# A helical minibinder at the surface of bacterial thioredoxin

The target, a bacterial thioredoxin: MSDKAVELNDDNFEESIKSGKVVLVDFWAEWCGPCKMLTPIIDELAKDFEGKAIISKVNVDNSPNIAQKYSIRSIPSILFFKDGNVEEQMVGVVPKEEITKTINDLM

The starting minibinder, 66 residues long: NPLKFLHHLSLKAAKFWFRMALENGEDPDFIKEELRELIQNAESEEDREKYMEFYFEFIEMLKAAQ

Predicted structure:
């Protein structure tokens, strides 16, 4: 689990994705082995993009409704939001360089 | 895995089965654990996606019952 990413849940998700910044959302669960491979990457991105983009996570066990709303059918999954809209999706473990490029392209 | 038969069910049928299982006293933690195992050991991406959908529905069903 990433300790540097912003935790999103039912209370703050809608506000965050409509913030005007690019929002990365990492959908994860404790029982998901591959999700742990993304953790250090997400932590680095949270540092790299501090103040520039929102690097966040959703625990699908705590917020299954958010996962259902965005049709998350595999974890880990990364959604990229801009102005409340999904602009890009990545499924599985993805290299940091691809994630970084995508955030920069959307900013 | 005792829940592998779910592979052949529609979402609607699986939701009905989950409801009946809970009404009959099945342990929700057992169902969660078995669904997680089905996801982790799925033989295809299509099967994994189906089990994930069932998992989210079951978790929502449990939360709604609180």
């Amino acid at each position: 689990m990433s300790d540097k990413a912003v935790e999103l849940n039912d209370d703050n998700f809608e506000e965050s994705i409509k913030s005007g910044k690019v929002v990365l959302v990492d959908f994860w669960a404790e029982w998901c082995g591959p999700c742990k491979m993304l953790t250090p990457i997400i932590d680095e991105l949270a540092k790299d993009f501090e103040g520039k983009a929102i690097i966040s996570k959703v625990n699908v066990d705590n917020s299954p409704n958010i996962a259902q709303k965005y049709s998350i059918r595999s974890i880990p999954s990364i959604l990229f939001f801009k102005d409340g809209n999904v602009e890009e999706q990545m499924v599985g473990v993805v290299p940091k360089e691809e994630i970084t490029k995508t955030i920069n392209d959307l900013m | 895995n005792p829940l592998k038969f779910l592979h052949h069910l529609s979402l609607k049928a699986a939701k009905f089965w989950f409801r009946m299982a809970l009404e009959n006293g099945e342990d929700p933690d057992f169902i969660k654990e078995e669904l997680r195992e089905l996801i982790q050991n799925a033989e295809s991406e299509e099967d994994r996606e189906k089990y994930m959908e069932f998992y989210f529905e079951f978790i929502e069903m449990l939360k709604a019952a609180q």

The site on thioredoxin comprised a helical stretch bearing Pro64, Asn65, Ala67 and Gln68, together with the loop residues Asp10, Trp31, Val60 to Asn62 and Ile72 to Ile75. All structures and outcomes described here were computed from models of the interface, not measured. Each design was made from the best one so far, called the current lead, and compared with it.

## The binder's fourth helix

The first substitution was Glu60Ile. The starting binder had no reliable modelled position on the target, so Glu60 had no assignable contacts. With this substitution, predicted association improved greatly, and the design became the current lead. Ile60 lay against the target's Pro64, Asn65 and Gln68. A nonpolar side chain probably suited the proline ring better than a carboxylate, which is costly to remove from water.

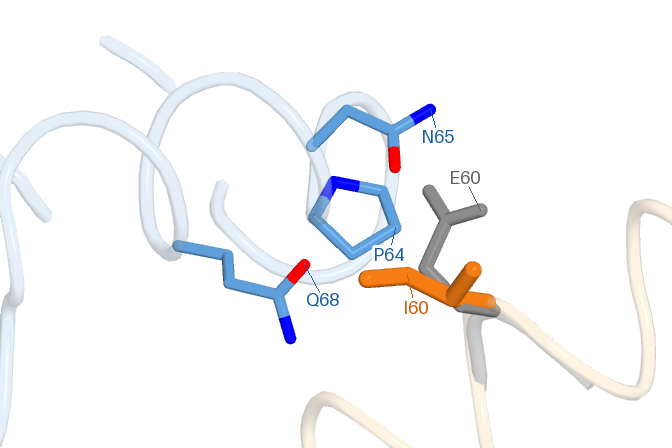
Glu60Ile beside target Pro64, Asn65 and Gln68, with the old side chain gray, the new one orange and target residues blue. In every panel, a dashed line is a polar contact in that particular model; a bond that most other predictions lack is treated as absent in the text.

Met52Pro/Phe56Glu was evaluated next. Met52 had touched the target's Trp31, Arg73 and Ile75, while Phe56 had rested on Val60, Ala67 and Ile72. The result was predicted to be a far looser binder than the lead, and no dependable arrangement of the complex emerged. Proline can disrupt a helix and glutamate is ill suited to a nonpolar patch, so either could have been responsible.

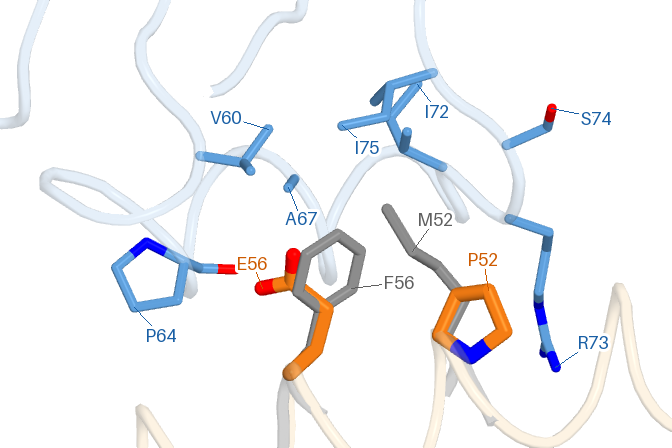
Met52Pro/Phe56Glu laid onto the earlier design's pose, near target Val60, Ala67, Ile72, Arg73 and Ile75.

Met52Phe was then made alone, replacing the flexible chain that met target Trp31, Arg73 and Ile75. The predicted outcome was a decline in binding. Phe52 kept those partners and added Ser74, so the contacts did not explain the loss. The rigid ring may have fitted awkwardly among its neighbours in this design.

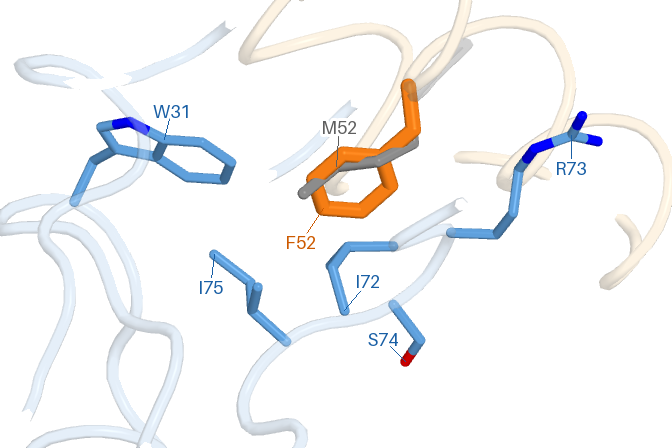
Met52Phe with target Trp31 and Ile72 to Ile75.

Ile59Leu altered a residue resting on the target's Pro64. Modelled binding afterwards was tentatively stronger, and this design took the lead. Leu59 still touched Pro64, while binder Met52 reached Ser74, and binder Lys63 formed a salt bridge with Asp10 and a hydrogen bond to the Asn62 backbone. Leucine branches farther from the backbone and favors helices more than isoleucine does, which may have let the helix settle better.

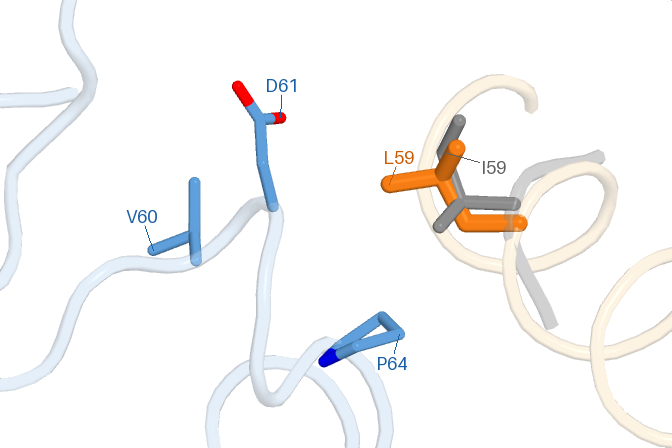
Ile59Leu with target Val60, Asp61 and Pro64.

Phe56Asn replaced a ring that now covered target Val60, Pro64, Ala67 and Ile72. With it, predicted association deteriorated sharply. Asn56 hydrogen-bonded to the Ile72 backbone, but the ring's packing was gone. Binder Leu59 gained target Asp61, and Met52 lost Ser74. A polar bond apparently could not repay the loss of nonpolar cover.

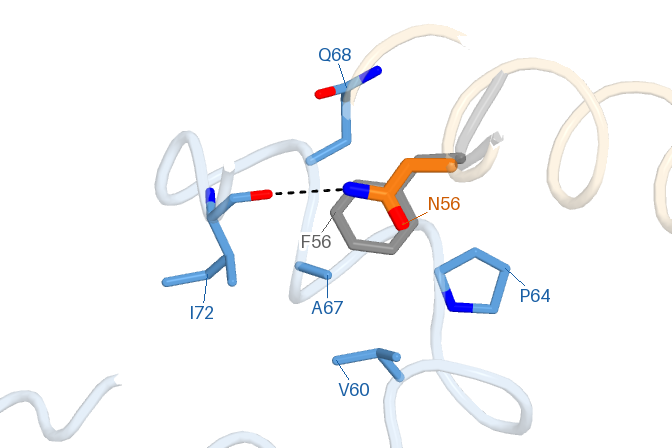
Phe56Asn with target Val60, Pro64, Ala67 and Ile72.

The next design carried Met52Gln/Ile60Lys. Met52 had lain against target Trp31 and Arg73 to Ile75, and Ile60 against Pro64, Asn65 and Gln68. This binder was expected to hold far more loosely than the lead, and it could not be placed reliably on the target. Both substitutions put polar groups where nonpolar ones had packed, a plausible cause, though their effects could not be separated.

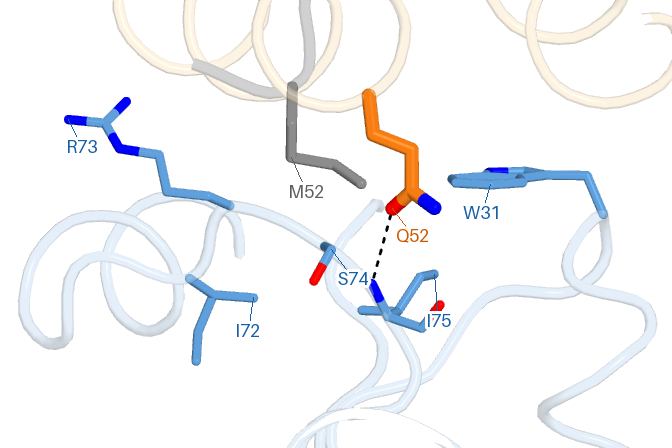
Met52Gln with target Trp31 and Ile72 to Ile75.

Met52Glu changed only the methionine facing target Trp31 and Arg73 to Ile75. The computed outcome was a steep decline, again with no well-defined complex. Although Arg73 offered an opposite charge nearby, burying a carboxylate against tryptophan and isoleucine probably cost too much.

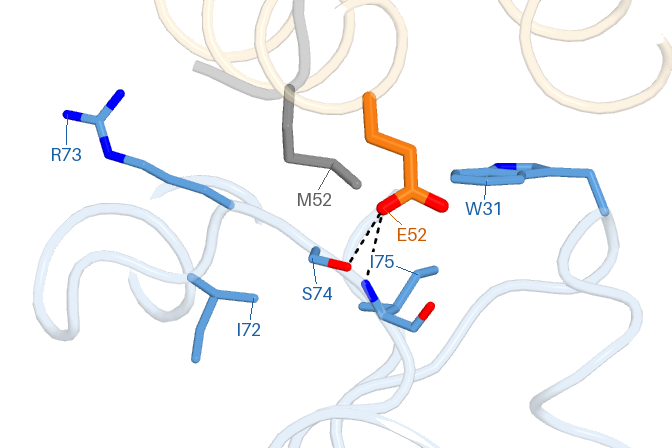
Met52Glu with target Trp31 and Ile72 to Ile75.

## Around Trp31 and the neighbouring nonpolar patch

Arg36Met, in the binder's third helix, replaced an arginine that leaned on target Trp31 and formed a salt bridge with Asp61. Binding was provisionally predicted to be much reduced. Met36 retained the Trp31 contact but could not pair with Asp61. The missing charge may have contributed, although one substitution could not establish that.

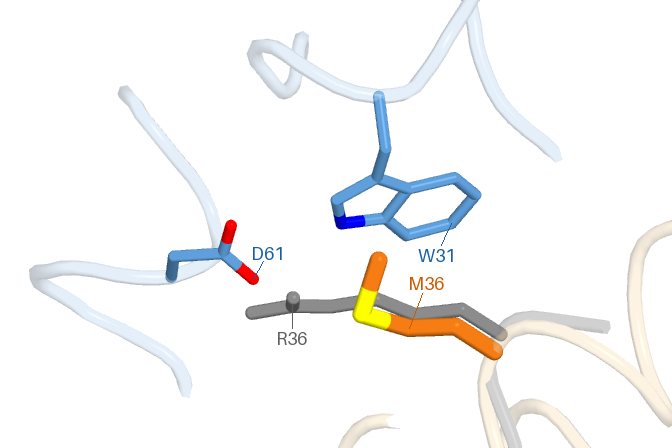
Arg36Met with target Trp31 and Asp61.

Phe56Leu exchanged the ring over target Val60, Pro64, Ala67 and Ile72 for a smaller aliphatic group. Predicted association improved, and the design became the lead. Leu56 touched only Pro64 and Ala67, while binder Met52 gained Val60 and gave up Trp31 and Ser74. Unlike asparagine, leucine kept the position nonpolar, and its smaller bulk may have let the helix sit more comfortably.

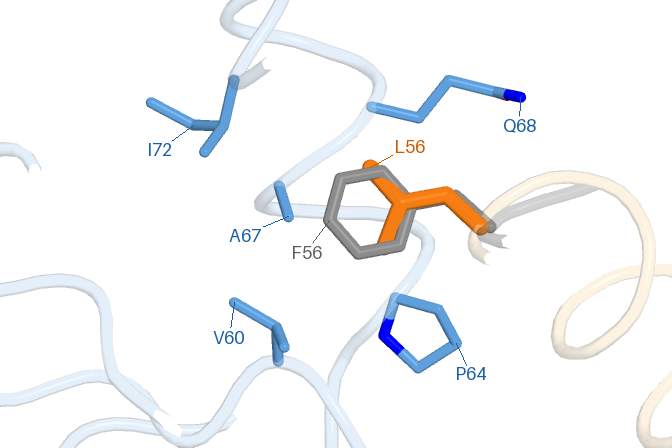
Phe56Leu with target Val60, Pro64, Ala67 and Ile72.

Arg36Val was evaluated on this lead, again removing the arginine that engaged target Trp31 and Asp61. The result was predicted to bind about as tightly as the lead, which was retained. Val36 touched Trp31 without a salt bridge, binder Gln40 lost Trp31, and Met52 lost Val60. The bridge thus seemed dispensable here, and its loss alone was an inadequate explanation for the methionine result.

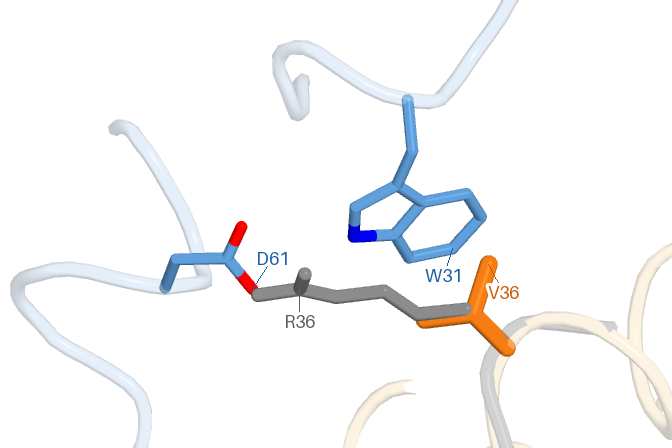
Arg36Val with target Trp31 and Asp61.

## Along the fourth helix, from the Arg73 loop to Pro64

Two substitutions followed together, Glu49Leu/Lys63Trp. Glu49 had lain against target Arg73, while Lys63 had touched Pro64 and hydrogen-bonded to the Asn62 backbone. The predicted outcome was a large decline. Leu49 stayed on Arg73, and Trp63 met Asn65 in place of the lysine's partners. These flanking positions may have preferred charged residues, but neither substitution was tested alone.

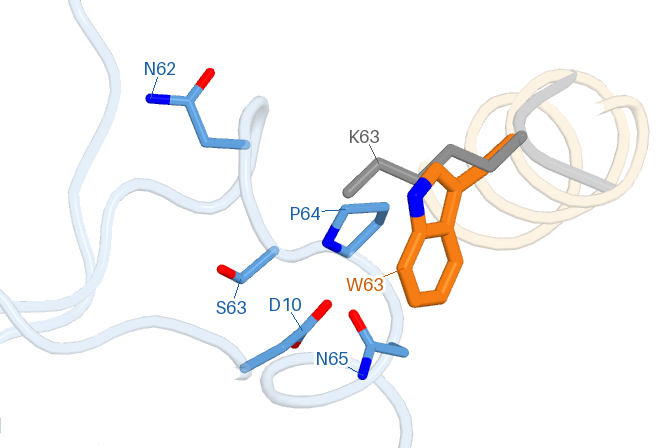
Lys63Trp with target Asp10 and Asn62 to Asn65.

Ile60Phe enlarged the side chain facing target Pro64, Asn65 and Gln68. Modelled binding appeared greatly reduced. Phe60 kept Asn65 and Gln68 but lost Pro64, and the contact with target Val60 passed from binder Met52 to Leu56. The ring was probably too bulky to lie well against the target helix.

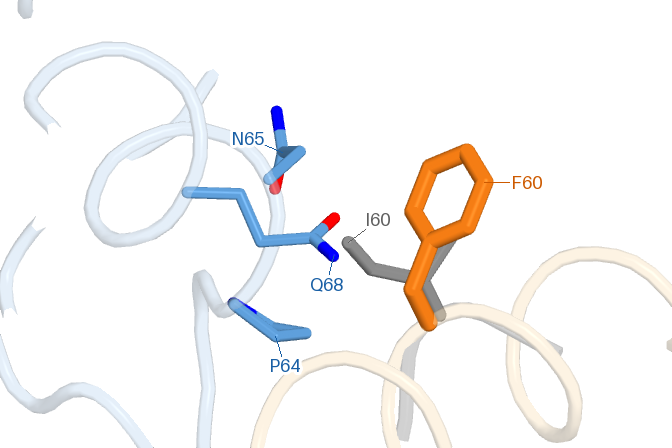
Ile60Phe with target Pro64, Asn65 and Gln68.

Glu45Asp shortened a residue that only grazed the target's Ser74. Predicted association seemed to hold, and the lead was kept. Asp45 made no persistent target contact, and binder Met52 lost Val60. The position evidently contributed little.

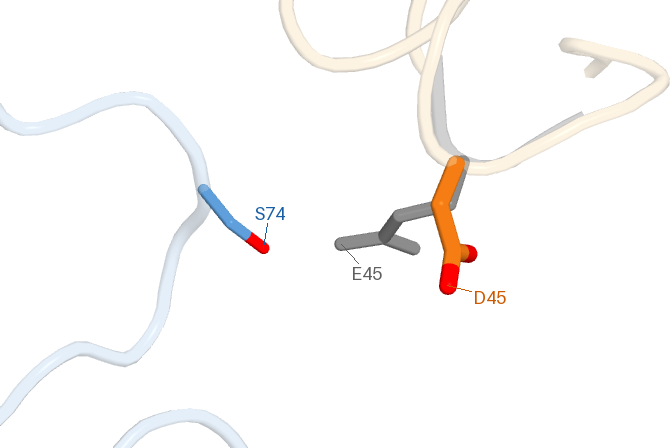
Glu45Asp with target Ser74.

Ile60Ala trimmed the side chain on target Pro64, Asn65 and Gln68 to a methyl group. The resulting binder was predicted to be about as tight as the lead and did not replace it. Ala60 merely brushed those residues, and binder Leu56 again took over target Val60 from Met52. The earlier gain from Glu60Ile may therefore have owed more to removing glutamate than to adding isoleucine's packing.

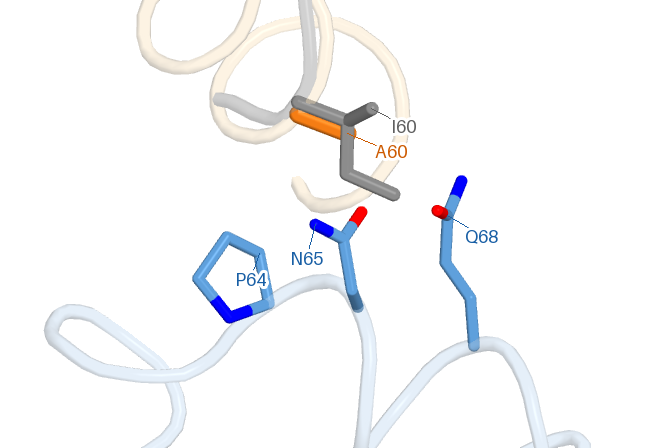
Ile60Ala with target Pro64, Asn65 and Gln68.

## The Trp31 and Asp61 region and the adjoining loop

The next change was Tyr55Phe/Leu59His. Tyr55 had packed against target Trp31 and hydrogen-bonded to both Trp31 and Asp61, while Leu59 had rested on Pro64. The computed outcome was a marked decline. Phe55 kept the packing but, lacking a hydroxyl, lost the hydrogen bonds. His59 touched Asp61 and Pro64, binder Leu56 gained Gln68, and Met52 lost Ile75. The missing hydroxyl, the more polar residue at 59, or both could have been responsible.

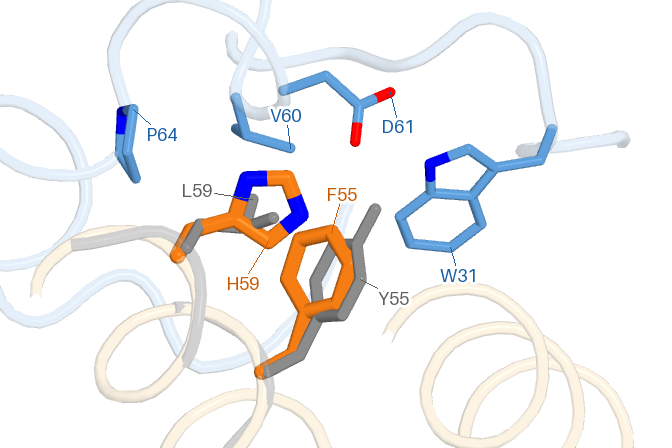
Tyr55Phe/Leu59His with target Trp31, Val60, Asp61 and Pro64.

Arg36Leu once more replaced the arginine on target Trp31 and Asp61. Predicted binding was tentatively weaker. Leu36 touched only Trp31, binder Gln40 lost that tryptophan, and Met52 regained it while losing Val60. Methionine, valine and leucine had all forfeited the salt bridge with differing results, which the contacts did not explain.

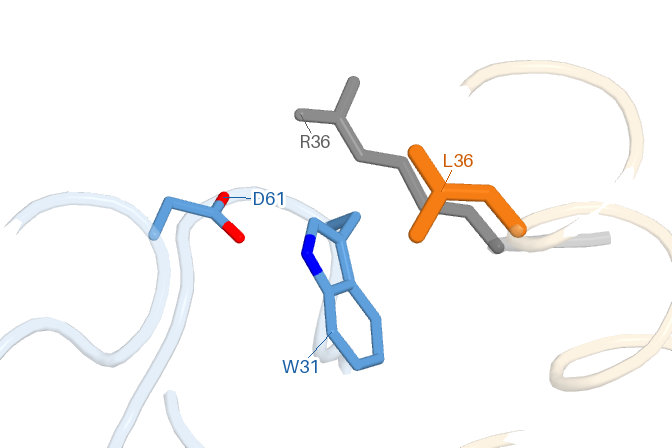
Arg36Leu with target Trp31 and Asp61.

Met52Phe/Leu62Val combined two substitutions in the fourth helix. Met52 had been touching target Val60, Arg73 and Ile75, whereas Leu62 had no lasting target contact. With this pair, predicted association improved, and the design became the lead. Phe52 spanned Trp31, Val60 and Ile72 to Ile75, while Val62 stayed clear of the target. Binder Glu49 gained a salt bridge with Arg73, and Leu56 reached Gln68.

Met52Phe alone had lowered predicted binding when positions 56 and 59 still held phenylalanine and isoleucine. The smaller Leu56, one helical turn away, may have made room for the ring, but an indirect contribution from Val62 could not be excluded.

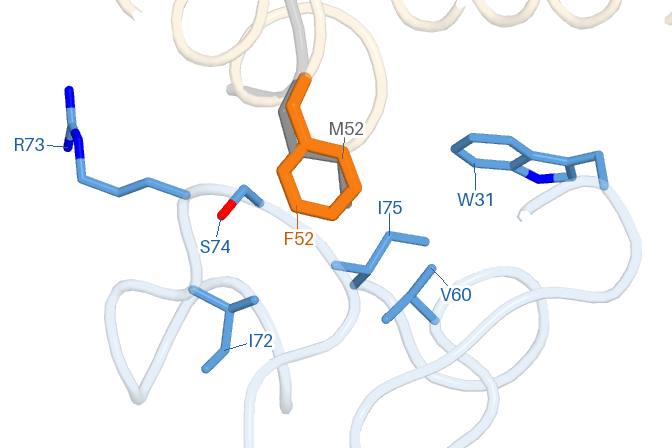
Met52Phe with target Trp31, Val60 and Ile72 to Ile75.

## The assembled interface

This last lead was the best design overall. It carried Met52Phe/Phe56Leu/Ile59Leu/Glu60Ile/Leu62Val and was predicted to bind far better than the starting binder, through a confidently modelled interface.

Its sequence: NPLKFLHHLSLKAAKFWFRMALENGEDPDFIKEELRELIQNAESEEDREKYFEFYLEFLIMVKAAQ

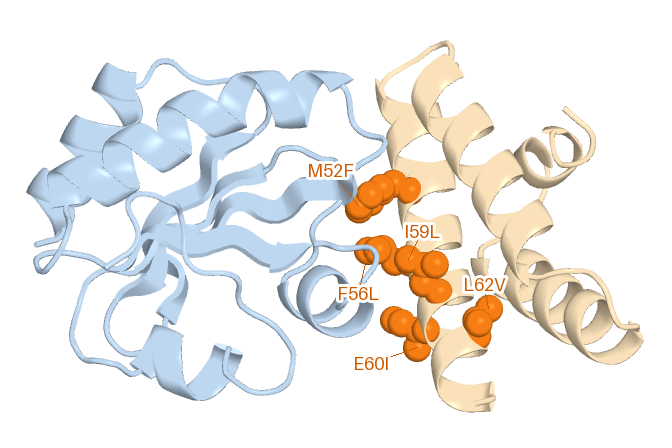
The final complex, with the target pale blue, the binder pale orange and side chains that differ from the start shown as orange spheres.

The predictions favored a nonpolar stripe along the binder's fourth helix. Position 52 called for a hydrophobic side chain between target Trp31 and the Ile72 to Ile75 loop, with phenylalanine preferred only in the company of Leu56, Leu59 and Val62. Leucine suited positions 56 and 59, over the target's Pro64, and position 60 accepted isoleucine or alanine.

Around this stripe, the favored design kept its polar partners. Binder Tyr55 hydrogen-bonded to target Trp31 and Asp61, and Glu57 to Gln68. Binder Arg36, Glu49 and Lys63 paired with Asp61, Arg73 and Asp10 respectively, although valine could stand in at 36. Binder Ile39 and Gln40 completed the packing around Trp31.

The predictions disfavored glutamate at 52 or 60, asparagine at 56, phenylalanine at 60, and methionine or leucine at 36. They also argued against replacing Tyr55, Glu49 or Lys63 with more hydrophobic residues, though that evidence came only from paired substitutions.